# A minibinder against a putative Vibrio acyltransferase

The target was a putative acyl-CoA N-acyltransferase from Vibrio, or possibly one domain of it. Its site combined a strand open to backbone pairing, a patch of hydrophobic side chains and a polar loop.

Target sequence: MQKLTVIECKKDSPFVEPLEALFQQSWADFTFLNSGAFSSDLPPVFAALIGEKLAGGLSFTRHQAPNSERDAIWVNALSVLPEYRGRGIASHLLKYAVESITAHHLPFLYAYTNVPELYLSLGWFKMDIECEPEHCVMCLPLS

Starting minibinder, 70 residues: MEKIEFYVRRRNGEVIFVRAYVLYLGRKVELLLGYKLDGEARMRMFILEDPGDYREVEAEAKRRAREVLR

Here is the predicted structure of the unmutated complex.
């Protein structure tokens, strides 16, 4: 059985280009440059590997908190390749994301998603605000 | 971040636990009410303009929670 590994993806990593391409399948205009990735004021980009093959990834961005002037950090992109779905990889990536954000001493972590059930299962809250159809904002209180 | 914890009784008799998160942003307060309805964790956010001291914030949090969870 090939093992799931989550690694920190630095800007010179060979996984940067494949990860960017993966995210672009969902968000055609996505680039790490535009998201501010690899900046010291964001947590790392994470890559999930099955064996030595890329299976998915997670990236952060800075943006205002929902309906607020407060600066915040959001899970900007989270994706798993179709052939690797159903193995809990997205959940693992989110757990690493939550651990990594503690160094930033923020009250909350946010995400915009069409799969709120994933986040709810990990203890996030569904925010009661207006969103695009089938989308919602998820919020995780950080202690 | 400050937390205020309390219970609200709904009109149908149901008792709901509420955890309110309080963030001070200068004169404003961001109030986030976390609660569980029908097995689903939900959060409602309010901006309070110059709401006063801790007792006043606590009272406002409870008032808002009673309205949300009527």
């Amino acid at each position: 059985m090939q093992k799931l590994t989550v690694i920190e993806c630095k800007k010179d990593s060979p996984f940067v280009e494949p990860l960017e391409a993966l995210f672009q399948q969902s968000w055609a205009d996505f680039t790490f440059l535009n998201s501010g990735a690899f900046s010291s004021d964001l947590p790392p980009v994470f890559a999930a590997l099955i064996g030595e093959k890329l299976a998915g990834g997670l990236s952060f961005t800075r943006h205002q908190a929902p309906n607020s002037e407060r600066d915040a950090i959001w899970v900007n992109a989270l994706s798993v390749l179709p052939e690797y779905r159903g193995r809990g990889i997205a959940s693992h990536l989110l757990k690493y994301a939550v651990e990594s954000i503690t160094a930033h001493h923020l009250p909350f972590l946010y995400a915009y998603t069409n799969v709120p059930e994933l986040y709810l299962s990990l203890g996030w809250f569904k925010m009661d605000i207006e969103c695009e159809p089938e989308h919602c904002v998820m919020c995780l209180p950080l202690s | 971040m400050e937390k205020i914890e309390f219970y609200v009784r709904r009109r149908n008799g149901e008792v709901i636990f509420v955890r309110a998160y309080v963030l001070y942003l200068g004169r404003k307060v961001e109030l986030l009410l976390g609660y569980k309805l029908d097995g689903e964790a939900r959060m409602r956010m309010f901006i309070l303009e110059d709401p006063g001291d801790y007792r006043e914030v606590e009272a406002e949090a409870k008032r808002r929670a009673r309205e949300v969870l009527r």

All structures and binding outcomes described here were computed, and none was measured. Each mutant was built on the working design, the best sequence up to that point, and compared with it.

At the start, the binder's fourth strand paired with the target backbone, binder Ala41 hydrogen bonding to target Lys126, and binder Met43 to target Lys126 and Asp128. The binder's Met1, Tyr21, Leu23 and Leu32 gathered around target Phe108, while its Glu30 reached Ser68 and Arg70 in the target's polar loop.

## The paired strand and its surroundings

According to the prediction, G34A with R42W made the binder better at holding the target. Ala34, on the binder's third strand, set a methyl group against target Phe125, which glycine had only grazed. Trp42 lay against target Lys126 and Asp128, where arginine had made little contact, and binder Glu40 gained a salt bridge to that lysine. Either swap could have been responsible, and both entered the working design.

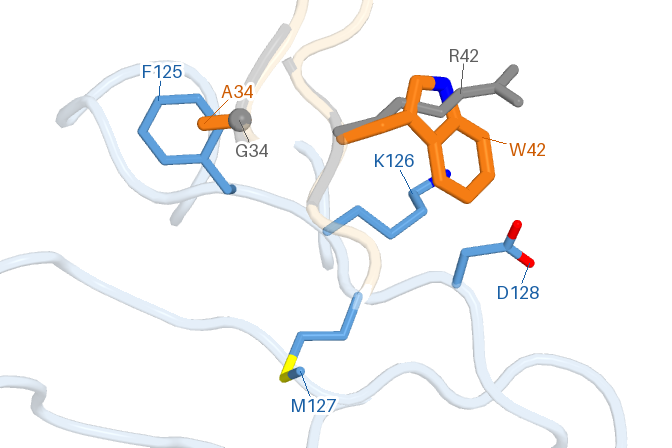
R42W and G34A beside target Phe125, Lys126 and Asp128, with old side chains gray, new ones orange and target residues blue. Dashes in these pictures mark polar contacts in a single prediction; the discussion ignores those that don't recur across predictions.

Incorporating A41Y reduced predicted affinity. The tyrosine kept alanine's contact with target Phe125 and its backbone bond to target Lys126, so the contacts did not explain the loss. A large ring may simply have fitted poorly beside the paired strands.

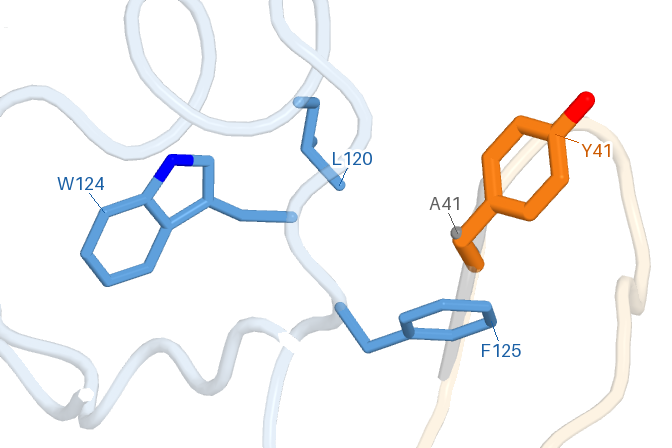
A41Y near target Leu120, Trp124 and Phe125.

The modelled outcome of M1K with M45L was a less stable complex. Binder Lys1 hydrogen bonded to the target backbone at Pro107 and Leu142 but gave up methionine's contact with target Phe108. Binder Leu45 still rested on target Asn67, while binder Met43 lost touch with target Cys139. The cost could not be assigned to either swap.

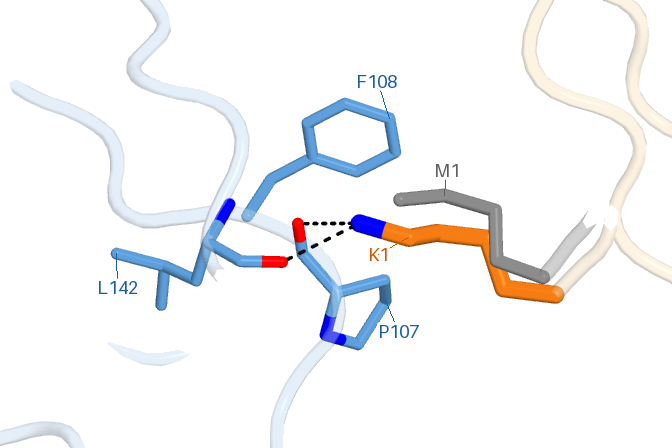
M1K near target Pro107, Phe108 and Leu142.

A34W with R44H was predicted to make the binder far worse at holding the target, and no reliable bound arrangement emerged. Tryptophan may have been too large for alanine's place against target Phe125, while histidine would be a poor substitute in the salt bridge from binder Arg44 to target Asp128.

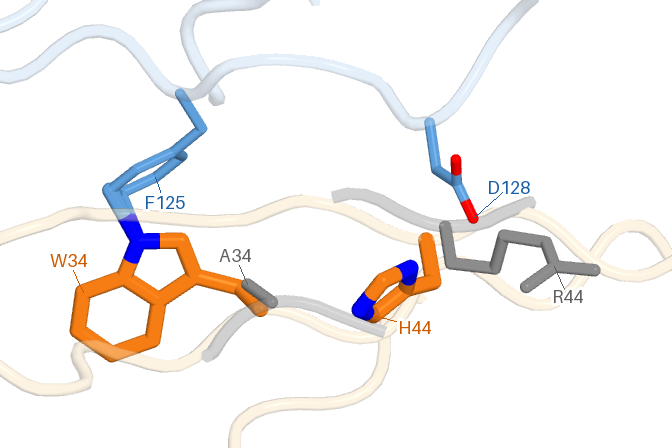
R44H and A34W with target Phe125 and Asp128.

Introducing A34L and M43W sharply reduced computed affinity and left the binder's placement uncertain. Binder Met43 had fitted among target Phe108, Phe125, Cys139 and Pro141, a setting suited to a flexible hydrophobic chain. Both swaps added bulk near that Phe125 ring, making crowding a plausible cause.

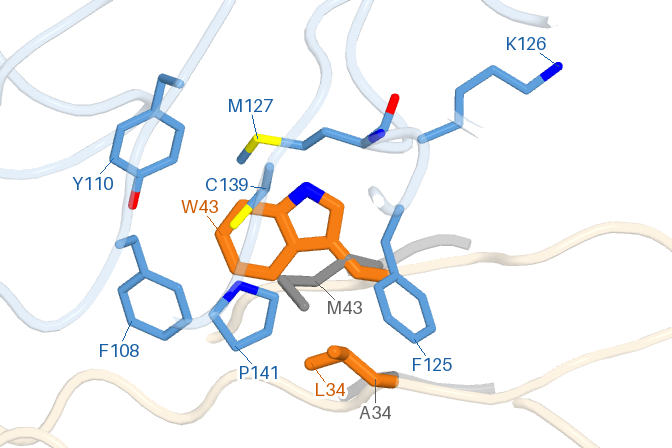
M43W and A34L among target Phe108, Phe125, Cys139 and Pro141.

## The polar loop and the aromatic patch

Together, K3L and E30I greatly destabilized the modelled complex, whose geometry could no longer be trusted. Binder Lys3 had only brushed target Ser143, whereas binder Glu30 had hydrogen bonded to target Ser68 and formed a salt bridge with target Arg70. Isoleucine can do neither, which made E30I the likelier cause, though it was not tested alone.

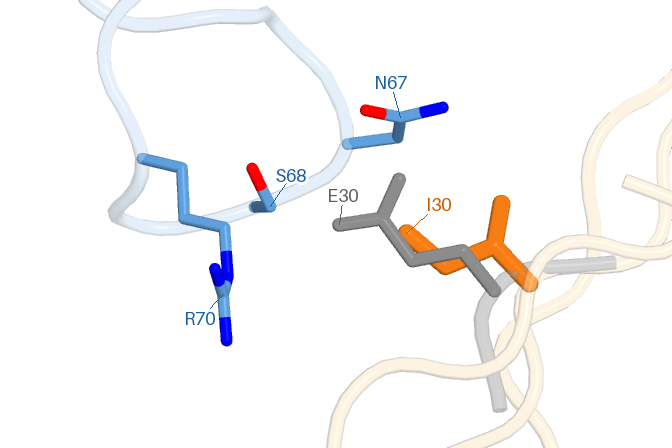
E30I beside target Asn67, Ser68 and Arg70.

By the prediction, W42D with M45V left the binder with a much poorer hold, and it could not be placed convincingly. Aspartate would bring negative charge near target Asp128, where tryptophan had lain, and the short valine might not reach target Asn67 as methionine had.

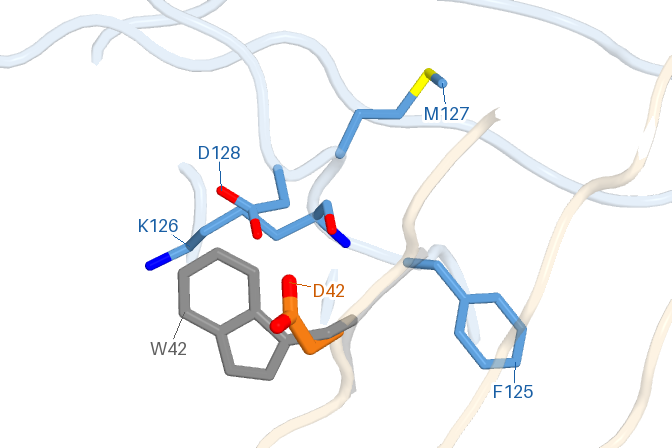
W42D laid onto the earlier design's pose, near target Phe125, Lys126 and Asp128.

Incorporating M1N and L32F left predicted affinity about the same. Binder Asn1 traded contact with target Phe108 for a hydrogen bond to target Ser143. Binder Phe32 met target Phe108 just as leucine had, finding no new partner, and neither swap was kept.

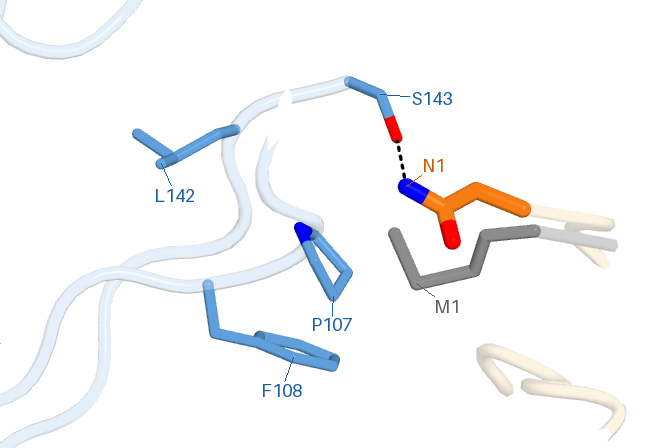
M1N near target Pro107, Phe108 and Ser143.

The computed outcome of L32Y alone was a more stable complex. The tyrosine stayed against target Phe108, extended to target Met127 and Cys139, and hydrogen bonded to target Arg70 and Tyr110. This apparently outweighed the contacts lost between binder Leu23 and target Phe108 and between binder Met43 and target Cys139. Since the phenylalanine mutant had brought no gain, the hydroxyl probably mattered, finding polar partners at the edge of a hydrophobic patch. Tyr32 joined the working design.

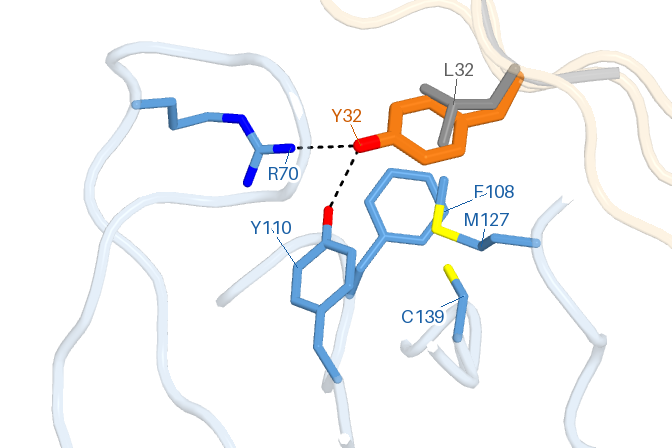
L32Y among target Arg70, Phe108, Tyr110, Met127 and Cys139.

According to the prediction, E30R with A34V made the binder far worse at holding the target, with no dependable structure for the complex. Arginine put a positive charge opposite target Arg70, probably turning attraction into repulsion. The branched valine may also have crowded target Phe125.

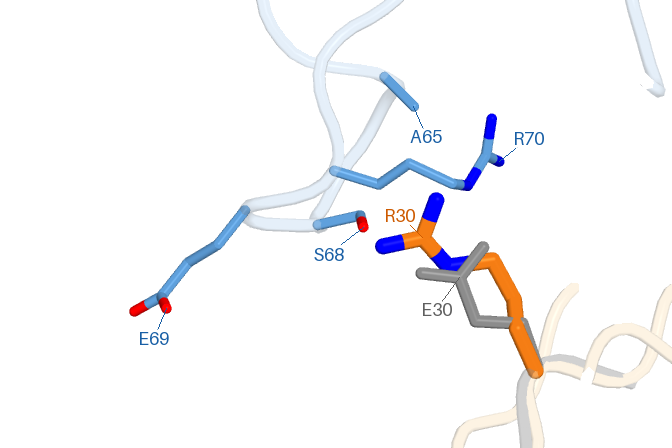
E30R laid onto the earlier design's pose, near target Ser68, Glu69 and Arg70.

Combining Y32I and A41L lowered predicted affinity. Binder Ile32 retained only the contact with target Phe108, losing tyrosine's hydrogen bonds and longer reach. Binder Leu41 kept its backbone pairing and also touched target Gly123. The result fitted the value of the tyrosine, although added bulk at binder position 41 may have contributed.

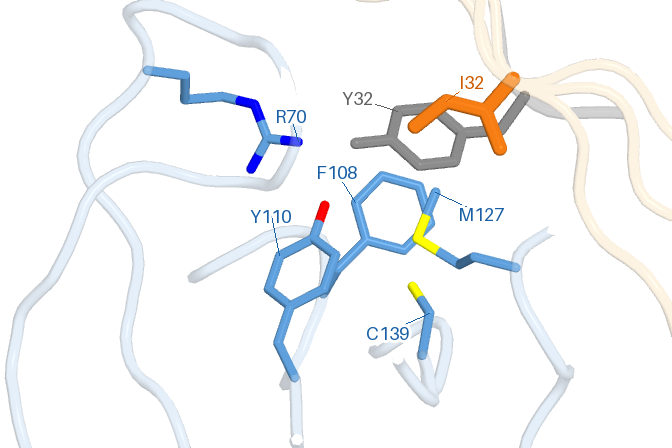
Y32I among target Arg70, Phe108, Tyr110 and Met127.

## Along the target edge from Phe125 to Asp128

A41I with R44H strongly destabilized the modelled complex. Binder Ile41 still touched target Phe125 but lost the backbone bond to target Lys126, suggesting that its branched side chain disturbed the pairing. Binder His44 hydrogen bonded to target Asp128 in place of arginine's salt bridge, so both swaps gave something up.

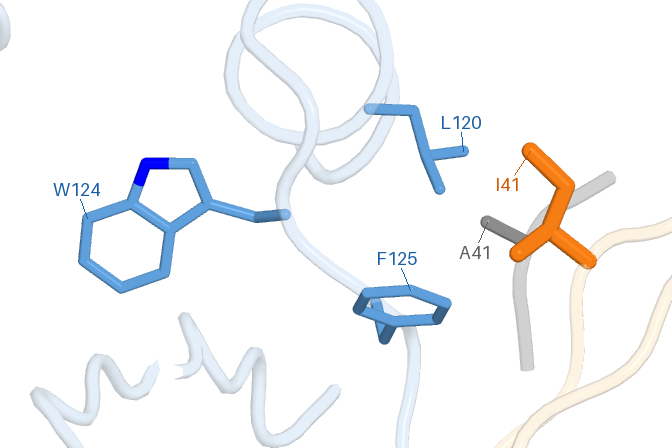
A41I near target Leu120, Trp124 and Phe125.

M1T with M45Y was predicted to weaken the binder's hold. Binder Tyr45 gained a hydrogen bond to the backbone of target Asn67 and a contact with target Met127. Binder Thr1, however, lost target Phe108 and scarcely reached target Pro107. The contacts did not reveal which swap was costly.

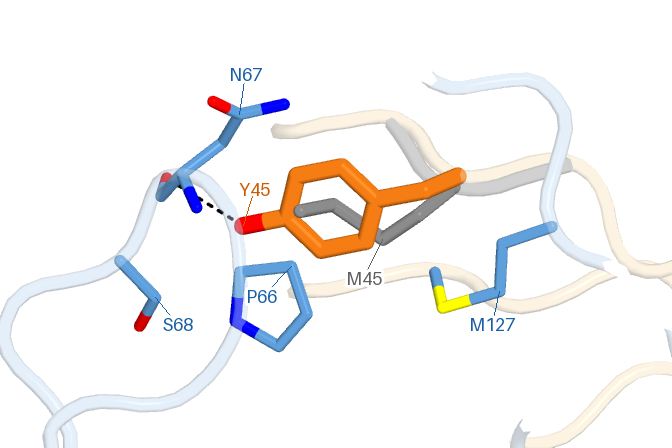
M45Y beside target Pro66, Asn67, Ser68 and Met127.

Incorporating A34R and Y35R greatly reduced computed affinity. Binder Arg34 still lay against target Phe125, and Arg35, like the tyrosine before it, hardly met that ring. Binder Tyr32 lost contact with target Cys139. These modest shifts did not account for so large a drop, though adjacent long, charged chains may have suited this hydrophobic spot poorly.

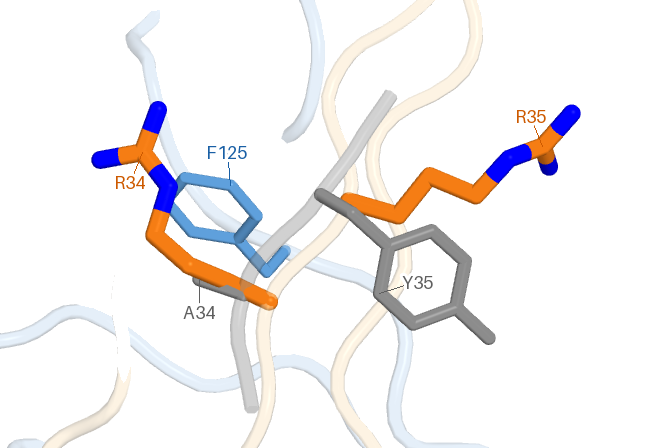
A34R and Y35R with target Phe125.

The predicted outcome of E30D with W42V was a less stable complex. Binder Asp30 preserved the interactions with target Ser68 and Arg70, though its shorter chain may have strained them. Binder Val42 only skimmed the strand on which tryptophan had rested, and the two effects could not be separated.

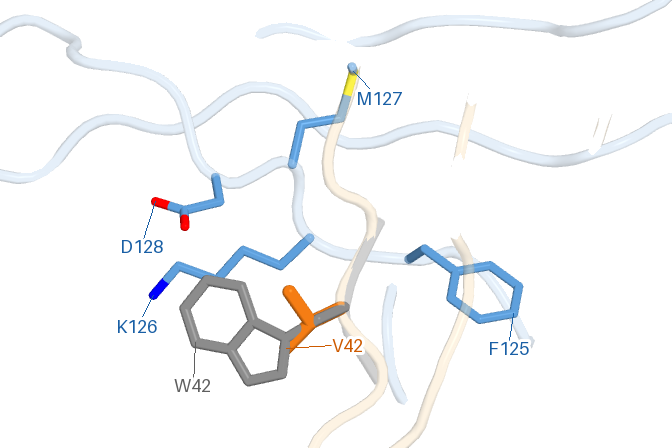
W42V beside target Phe125, Lys126 and Asp128.

A34E alone made the binder worse at holding the target in the model. Glutamate maintained the contact with target Phe125, but a carboxylate is costly to shield from water and probably matched that ring less well than alanine's methyl group.

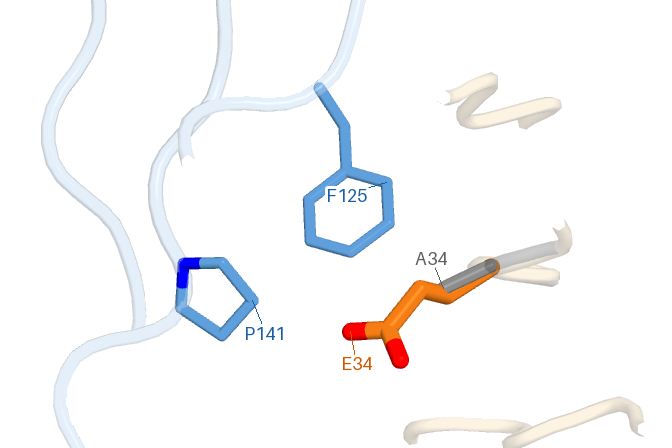
A34E near target Phe125 and Pro141.

Introducing W42R and M43K cut predicted affinity steeply and left the binding geometry unresolved. Arginine had been tolerated at binder position 42 in the starting design, so suspicion fell mainly on the lysine. It would place a charge where methionine had nestled among target Phe125, Met127 and Pro141.

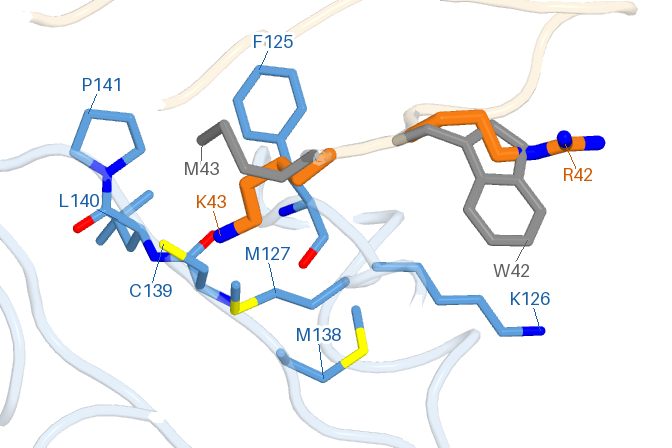
M43K and W42R laid onto the earlier design's pose, near target Phe125, Lys126, Met127, Cys139 and Pro141.

K3R with W42Y left the modelled complex about as stable as before. Binder Arg3 made no lasting contact with the target, where lysine had made very little. Binder Tyr42 stayed on target Lys126 but let go of target Asp128, suggesting that tryptophan's wider coverage was dispensable. The working design stayed as it was.

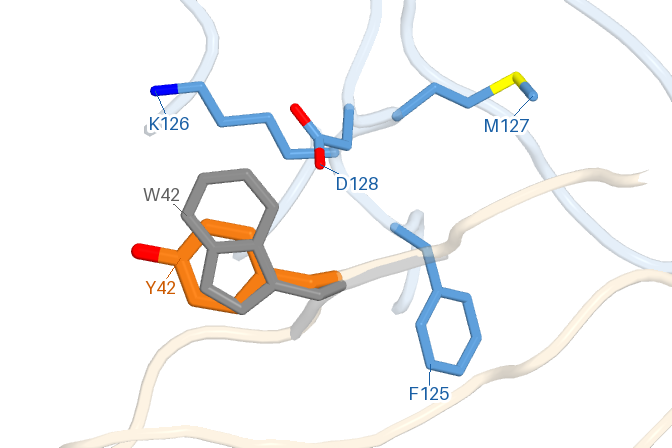
W42Y beside target Phe125, Lys126 and Asp128.

According to the prediction, M1D with W42Q made the binder better at holding the target. Binder Asp1 gave up methionine's contacts with target Pro107 and Phe108, and binder Gln42 only grazed target Phe125 and Lys126. Binder Met43 regained target Cys139 and binder Glu40 lost its salt bridge, but both changes had also appeared in poorer mutants. The contacts therefore did not explain the gain. Both swaps were carried forward.

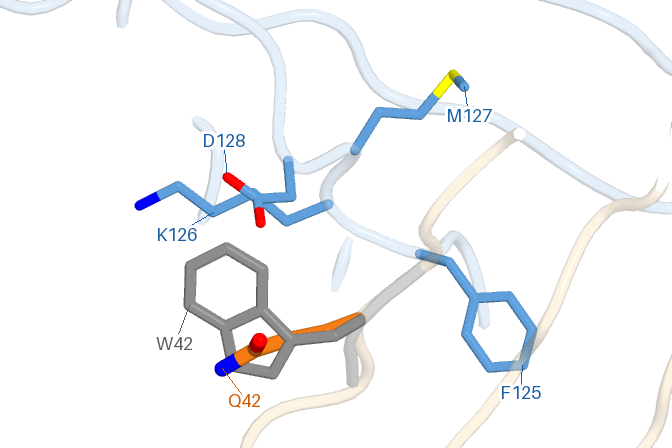
W42Q beside target Phe125, Lys126 and Asp128.

## The interface as a whole

The best design carried M1D, L32Y, G34A and R42Q relative to the start. It was predicted to bind far better than the starting design, and its interface was modelled with confidence.

Final sequence: DEKIEFYVRRRNGEVIFVRAYVLYLGRKVELYLAYKLDGEAQMRMFILEDPGDYREVEAEAKRRAREVLR

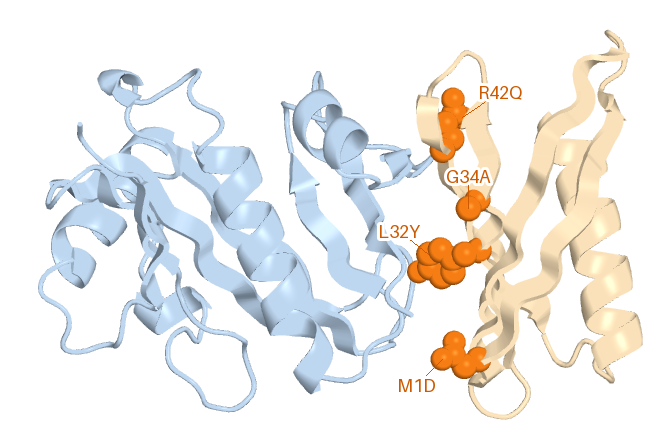
The whole final complex, with the target pale blue, the binder pale orange and side chains that differ from the start as orange spheres.

The predictions favored a binder that paired its backbone with target Lys126 and Asp128, using a small alanine at position 41 and a flexible, hydrophobic methionine at 43. Alanine at binder position 34 suited target Phe125. Tyrosine at binder position 32 gave the one gain traced to a single swap, resting on target Phe108 while hydrogen bonding to target Arg70 and Tyr110. Binder Tyr21 and Leu23 also covered that phenylalanine but were never varied.

Around this core, the favored designs kept complementary charges, with binder Glu30 facing target Arg70 and binder Arg44 facing target Asp128, and they kept binder Met45 against target Asn67. The evidence for these came only from paired swaps. Binder positions 1 and 42 accepted polar side chains and needed little target contact.

The predictions argued against larger residues at binder position 41 and against charge at 34. With less certainty, because those swaps came in pairs, they also disfavored bulk at 34, a large ring or a charge at 43, and removal of the acid at 30 or the arginine at 44.